User: The target is a NIPSNAP domain-containing protein from Micrococcaceae, possibly just one domain of it: MTVLPEMIATDTSERTTWMRRYTLEPSLADQFVQFLSQEVFPAREGRGFTIESVWLDSDKSQLTWFVSRLGSSAEFAEAEQAWEDSEERAEIFAGKPQFVTGKDVREVIRLR

The starting design is a 90-residue minibinder: LSPEEERRMIRAMRRLIRILRRVLRRRRRRGGRGSAAERRAARAREEQAAFDAGEELAEIEAAARGHHVSGEFLRLAQELTDLIQLVLGI

Computed backbone of the complex, before any changes:
Amino acid sequence: MTVLPEMIATDTSERTTWMRRYTLEPSLADQFVQFLSQEVFPAREGRGFTIESVWLDSDKSQLTWFVSRLGSSAEFAEAEQAWEDSEERAEIFAGKPQFVTGKDVREVIRLR
Amino acid sequence: LSPEEERRMIRAMRRLIRILRRVLRRRRRRGGRGSAAERRAARAREEQAAFDAGEELAEIEAAARGHHVSGEFLRLAQELTDLIQLVLGI
């Protein structure tokens, strides 16, 4: 199997992706979407996360988003823990209402 | 809302805050040790504790709706909410 030299020299980098699904307090859904977009996603991007896509159910009862990062599953979990433990996250979430009443998170594989 | 009822609510919120702070302390001590399965199971228990605390808080807030509450009540309710969201890792 032959690949171009520059492709061999630079690639085989692994990227890990998680699906994050939240059940929302419906009256807070628009506020939560704005909060994620304005504060949470930029902070995660500063830590090497890529926000791949963000979806809100038409009745606003569930939000599903996909987040990725260069690296293995173990490296992703490490970065996730560092984000969760950070003072930056604590400051961003301080004083916010309880947006989320249910959560499902899992590693996924991009197929297209 | 009687002063006695508010004191009971405040005590309940303080208990929940202590529980969730202990959860976070244990999570930090664990520091990624254990098998992947053990870490996932521990995380699920921690998150269930946060959802259970959220349901208790929702009941407290519903009972207090439409009544005067103290600044301490409001402060504890927000602190508990902050901890719930932190344990859930949203």

Where do they meet?

Model: The binder's third helix follows the target from Arg89 and Phe93 into the Gly95 to Gln98 loop, and its tail reaches target Arg20 and Tyr22. Its second helix covers the target strand from Thr101 to Lys103, while binder Arg27 and Arg43 form salt bridges with target Glu84. Every structure and binding outcome here is computed, not measured.

User: Each candidate is compared with the baseline, the best design so far. What does p.Phe51Ile do? Binder Phe51 lies against target Thr101, Gly102 and Lys103.

Model: It gives a far poorer predicted binder, with no reliable placement on the target. Glycine leaves a strand's backbone exposed, and a flat ring probably covers that surface in a way branched isoleucine cannot.

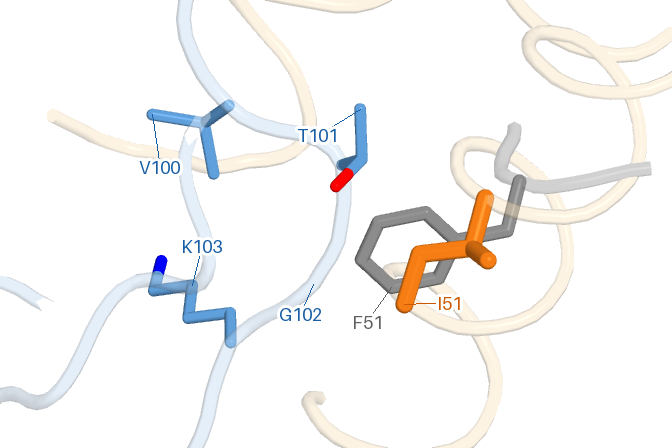
The p.Phe51Ile site beside target Val100 to Lys103, with the old side chain gray, the new one orange and target residues blue. These views use one predicted model apiece and draw its polar contacts as dashes; the text counts only contacts that most of the models share.

User: Binder Ile90 nestles against target Tyr22, Phe93 and Val100, and its backbone hydrogen-bonds to Arg89. What about p.Ile90Val?

Model: This candidate is less likely to bind, by the model. Valine keeps target Tyr22 and Phe93, adds Phe32 and loses Val100, while its backbone bond moves to Trp83. Being a carbon smaller, it probably fills this hydrophobic pocket less well.

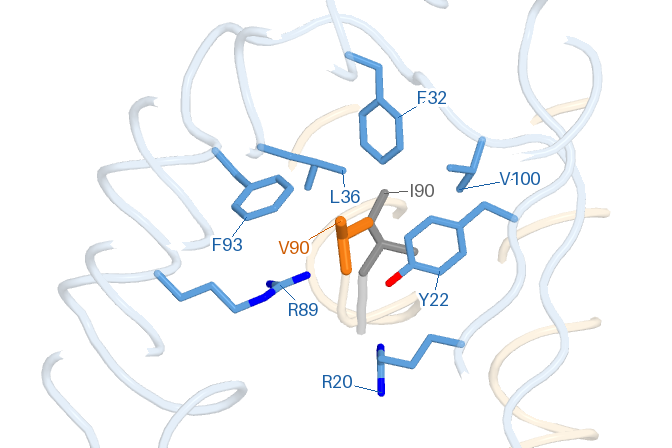
Close-up of p.Ile90Val among target Tyr22, Phe32, Arg89, Phe93 and Val100.

User: And p.Ala36Ile? Ala36, in the binder's second helix, has no consistent contact with the target.

Model: Predicted binding is about the same. Isoleucine finds no lasting partner either, so the added bulk seems to go unused.

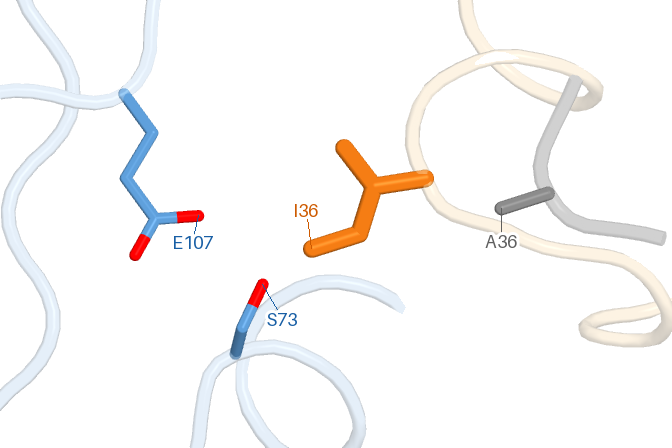
The p.Ala36Ile site with target Ser73 and Glu107.

User: Leu86, in the binder's third helix, rests against target Arg89. How does p.Leu86Ile fare?

Model: It is about as likely to bind as the baseline, by the model. Isoleucine only grazes Arg89, and binder Arg27 loses its salt bridge to target Glu84, which suggests neither contact matters much.

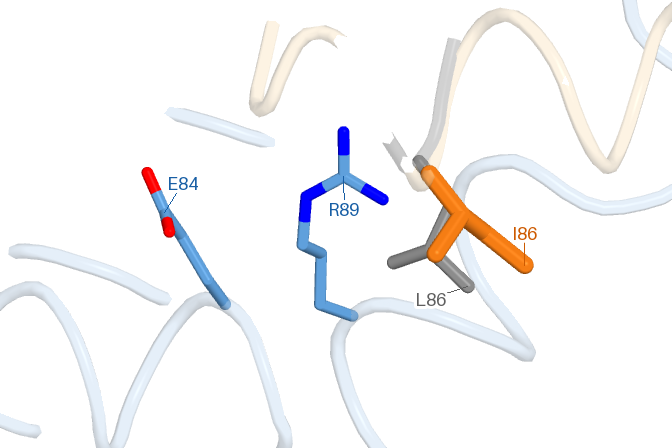
Close-up of p.Leu86Ile near target Glu84 and Arg89.

User: In the binder's tail, the Gly89 backbone hydrogen-bonds to target Arg20. What happens with p.Gly89Tyr?

Model: The candidate is a much poorer predicted binder, and the model cannot settle on a bound arrangement. A large ring may not fit here, or the tail may need a backbone shape that glycine adopts most easily.

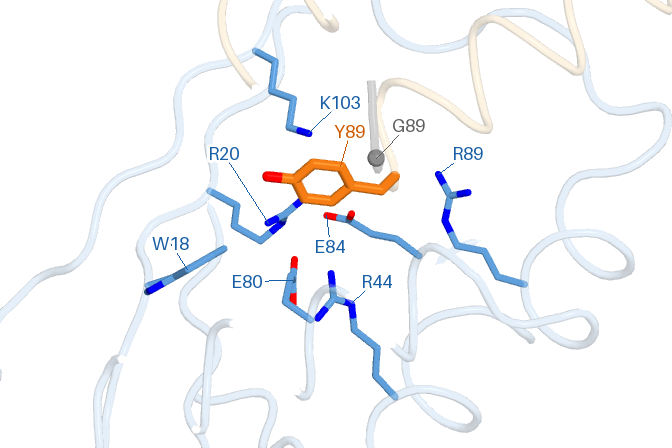
The p.Gly89Tyr site amid target residues including Trp18, Arg20, Glu84, Arg89 and Lys103.

User: What if p.Phe51Lys replaces the binder's ring over target Thr101 to Lys103?

Model: Binding is less likely, by the model. Lysine just brushes target Thr101 and Gly102. Contacts shift elsewhere too, with binder Gln85 gaining target Gln98 and Phe99 but losing Arg89. A thin chain probably covers the strand poorly, and its positive charge may be unwelcome near target Lys103.

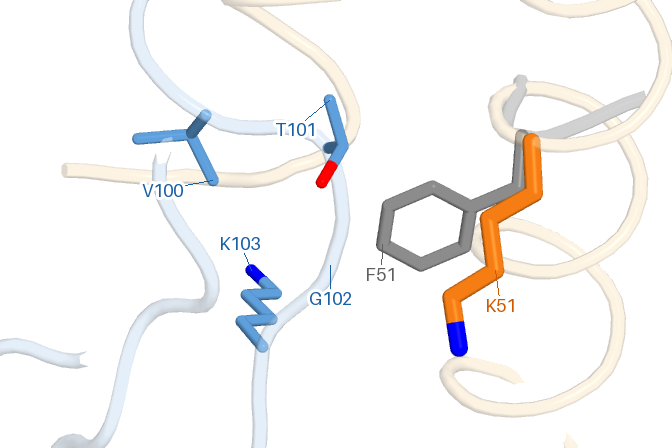
Close-up of p.Phe51Lys beside target Val100 to Lys103.

User: Asp82, in the binder's third helix, hydrogen-bonds to the backbone of target Gly95. What does p.Asp82Ala do?

Model: It makes a poorer predicted binder. Alanine has no lasting contact, binder Gln78 lets go of target Gly95 and Lys96, and binder Thr81 loses target Gln98. The aspartate seems to secure the loop for its neighbours as well.

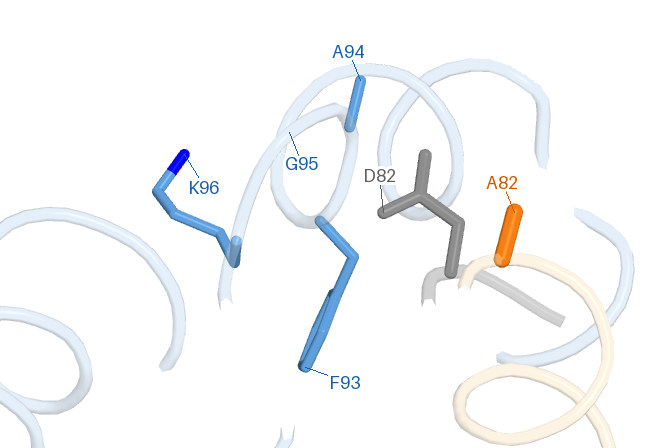
The p.Asp82Ala site with target Phe93 to Lys96.

User: And p.Asp82Gln, at the same contact with target Gly95?

Model: This too is less likely to bind, by the model. Glutamine skims target Ala90 and Phe93 to Gly95 without making the hydrogen bond, and binder Gln78 again loses its hold. Polarity alone appears insufficient: the loop probably prefers aspartate's short reach, its charge, or both.

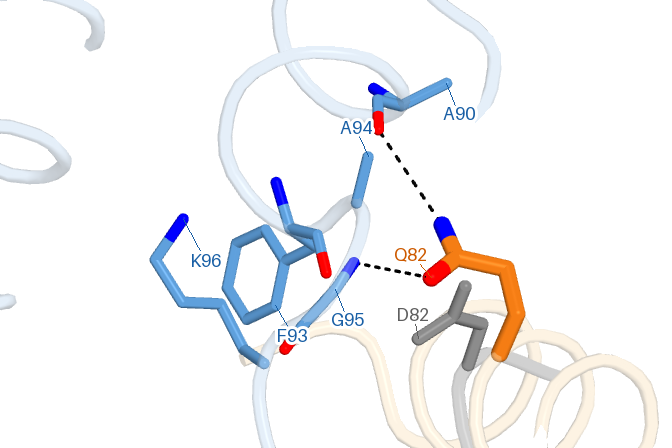
Close-up of p.Asp82Gln near target Ala90 and Phe93 to Lys96.

User: How does p.Leu86Lys fare, where the binder's leucine leans on target Arg89?

Model: It is an equally good predicted binder, more or less. Lysine makes only glancing contact with target Glu84 and Arg89. The bonds from binder Arg27 to target Glu84 and from binder Gln85 to target Pro97 also drop out. With both isoleucine and lysine tolerated, position 86 looks peripheral.

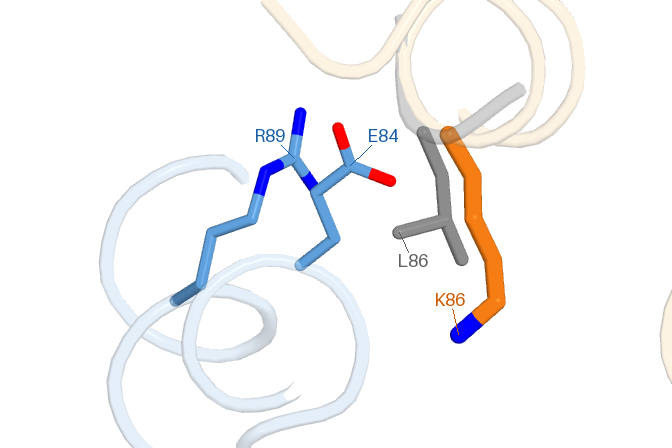
The p.Leu86Lys site with target Glu84 and Arg89.

User: What about p.Gly89Pro, at the binder glycine whose backbone bonds to target Arg20?

Model: The result is a poorer predicted binder. Proline keeps that bond, adds a backbone bond to target Lys103 and touches Glu84. However, binder Leu88 loses its own backbone bond to Lys103, and binder Arg27 its salt bridge. As with tyrosine, losing glycine's small size or flexibility may be the cost.

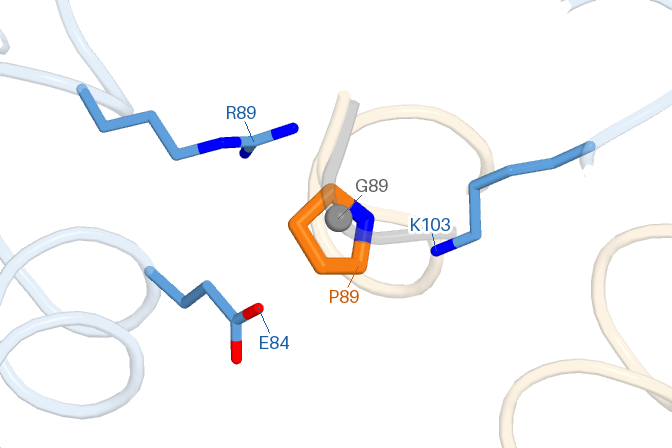
Close-up of p.Gly89Pro with target Glu84, Arg89 and Lys103.

User: Gly32, in the loop between the binder's first and second helices, makes no regular target contact. What does p.Gly32Leu do?

Model: It yields a better predicted binder and becomes the baseline. Leucine settles against Ala77 and Glu78 on a target helix, and binder Ile84 picks up target Gln98. Covering the alanine's methyl group and the glutamate's carbon chain probably extends the interface with a useful nonpolar patch.

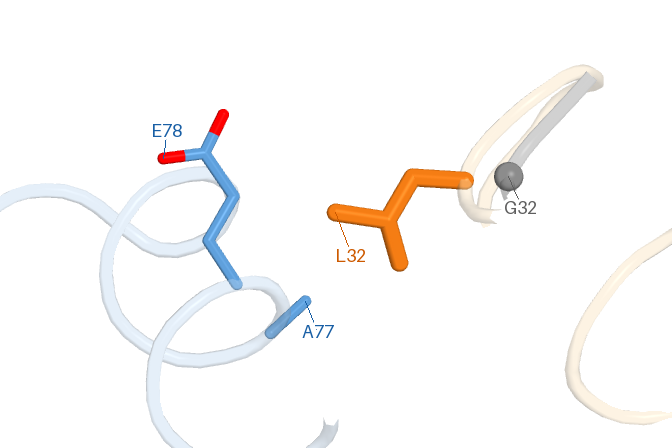
The p.Gly32Leu site beside target Ala77 and Glu78.

User: With Leu32 in place, how about p.Arg40Gln? Arg40, in the binder's second helix, does not consistently touch the target.

Model: The likelihood of binding is essentially unchanged, by the model. Glutamine also stays clear of the target, so this charge appears dispensable.

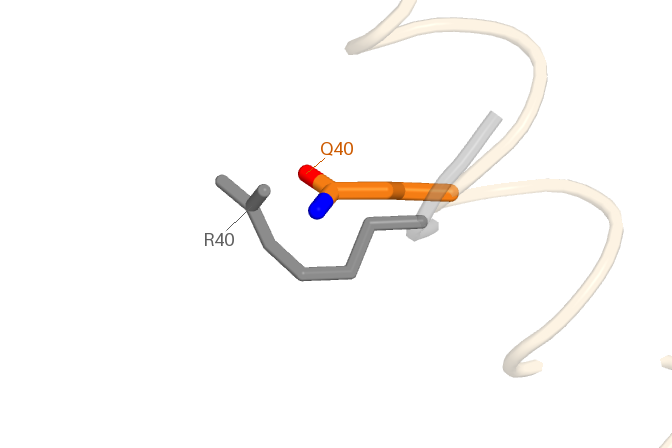
Close-up of p.Arg40Gln, with no target residue near enough to draw.

User: Binder Gly89 still bonds through its backbone to target Arg20. What does p.Gly89Pro do on this baseline?

Model: Once again it is a poorer predicted binder. Proline makes the same contacts as before and binder Leu88 again loses its bond to target Lys103, while the backbone of binder Ile90 switches from target Arg89 to Arg44. The rigid ring seems to reposition the tail, and its extra contacts do not compensate.

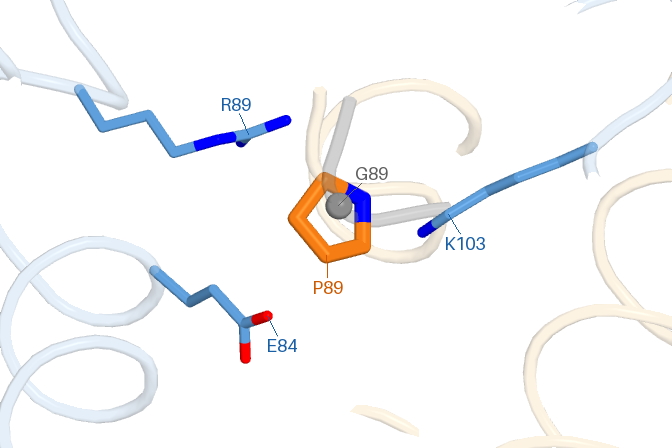
The p.Gly89Pro site in the Leu32 design, with target Glu84, Arg89 and Lys103.

User: Gln85, in the binder's third helix, now touches target Phe93 and Gln98 and hydrogen-bonds to the backbones of Lys96 and Pro97. Its own backbone bonds to target Arg89. What about p.Gln85Asn?

Model: This candidate is far more likely to bind, by the model, and is carried forward as the baseline. Asparagine keeps target Arg89, Phe93 and Pro97 but gives up Lys96 and Gln98, so the contacts alone do not explain the gain. Perhaps the shorter amide reaches the loop with less strain and less freedom to lose.

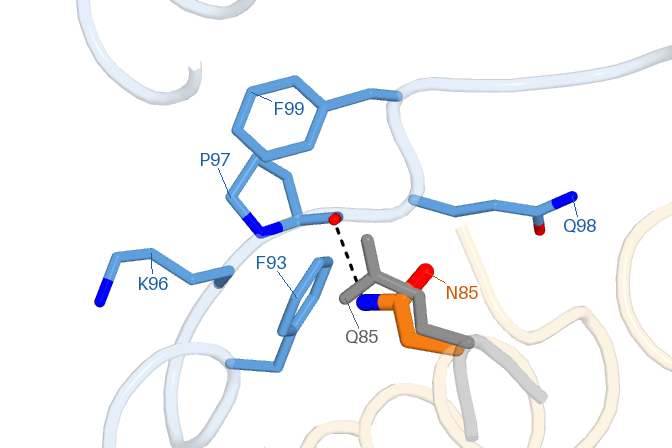
Close-up of p.Gln85Asn with target Phe93 and Lys96 to Phe99.

User: In this baseline, binder Phe51 spans target Val100 to Lys103. How does p.Phe51Met fare?

Model: It is a poorer predicted binder. Methionine holds only target Thr101, and new contacts from binder Leu86 and Leu88 do not make up the difference. Taken with isoleucine and lysine, this suggests the strand needs a broad, flat face more than mere hydrophobicity.

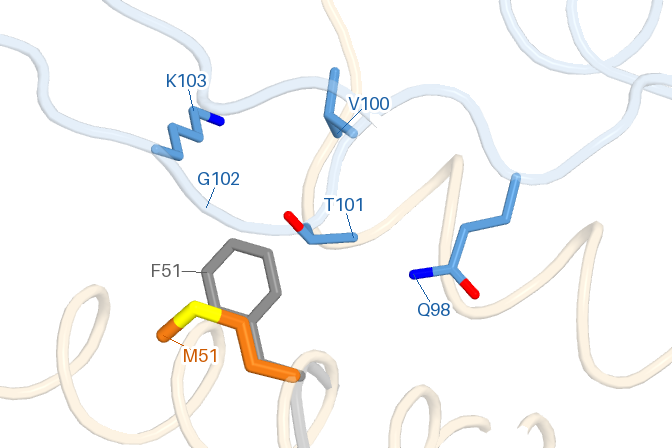
The p.Phe51Met site with target Gln98 and Val100 to Lys103.

User: And p.Gly71Asp? Gly71 sits in the binder's third helix without a lasting target contact.

Model: By the model, it is about as likely to bind. Aspartate does not engage the target either, probably because the position is too distant.

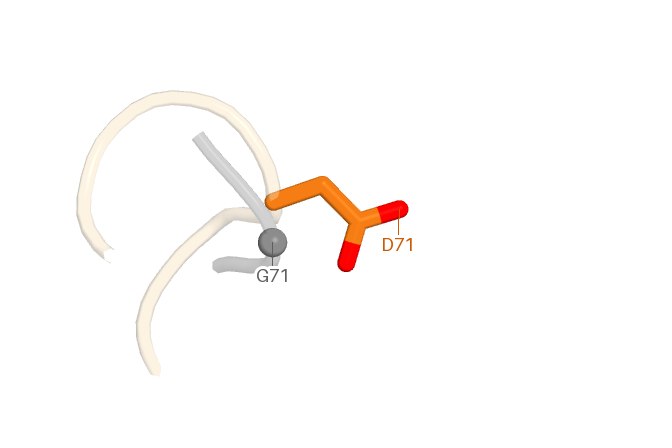
Close-up of p.Gly71Asp, with no target residue within drawing range.

User: Ile19, in the binder's first helix, also has no regular target partner. What does p.Ile19Arg do?

Model: Predicted binding hardly moves. Arginine remains away from the interface, so the target apparently takes little notice of the added charge.

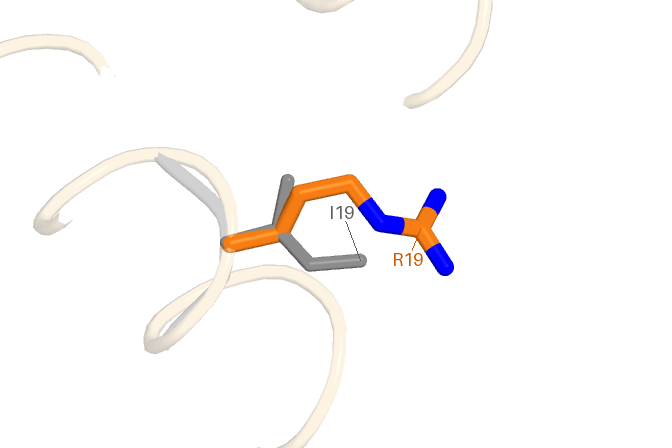
The p.Ile19Arg site, with no target residue close enough to show.

User: Binder Asn85 touches target Phe93, hydrogen-bonds to the Pro97 backbone, and bonds through its own backbone to Arg89. What happens with p.Asn85Asp?

Model: That makes a far poorer predicted binder. Aspartate keeps target Phe93 and forms a salt bridge with Arg89, but the Pro97 bond disappears. Binder Gln78 also loses target Lys96, and binder Asp82 loses target Ala94. Proline's backbone offers only a carbonyl, to which an amide can donate a hydrogen bond and a carboxylate cannot. That loss, perhaps with repulsion from binder Asp82, probably outweighs the salt bridge.

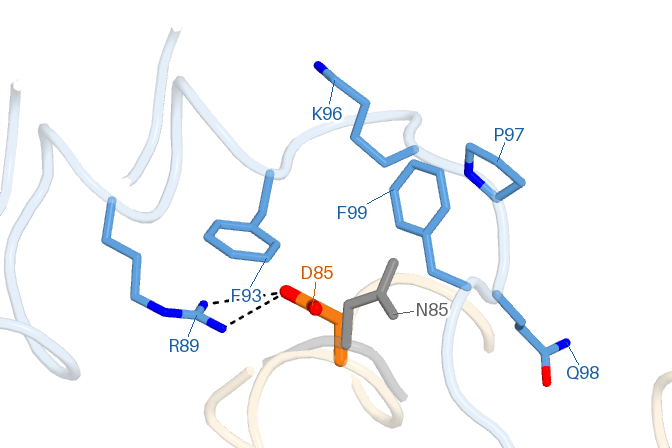
Close-up of p.Asn85Asp with target Arg89, Phe93 and Lys96 to Phe99.

User: Which design comes out best overall?

Model: The one carrying p.Gly32Leu/p.Gln85Asn. It is a far better predicted binder than the starting design, and its interface is modelled with confidence.

Its sequence is: LSPEEERRMIRAMRRLIRILRRVLRRRRRRGLRGSAAERRAARAREEQAAFDAGEELAEIEAAARGHHVSGEFLRLAQELTDLINLVLGI

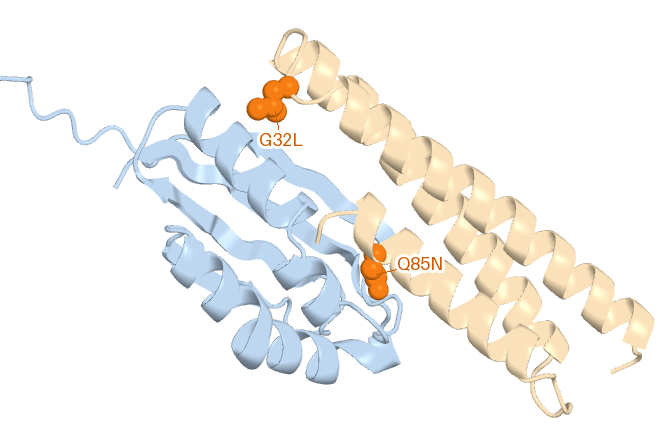
The whole final complex, with the target pale blue, the binder pale orange and the side chains that differ from the start as orange spheres.

User: So what does this target want from a binder?

Model: Along the target loop from Ala94 to Gln98, the predictions favor short polar side chains matched to its backbone: aspartate at binder position 82 for Gly95, and asparagine at 85 for Pro97. Binder Gln78, Thr81 and Ile84 line the same loop, though they are not varied here.

The predictions also favor nonpolar groups of the right shape: phenylalanine at binder position 51 over target Val100 to Lys103, isoleucine at 90 against target Tyr22, Phe93 and Val100, and leucine at 32 against target Ala77 and Glu78. Glycine at binder position 89 appears to let the tail make its backbone bonds. The salt bridges from binder Arg43 and Glu47 to target Glu84 and Lys103 persist, but their worth is untested.

Binder positions 19, 36, 40, 71 and 86 tolerate the mutations tried. What the predictions argue against is removing the ring at 51, shortening 90, putting tyrosine or proline at 89, swapping the aspartate at 82 for alanine or glutamine, and trading the amide at 85 for an acid, even when that gains a salt bridge.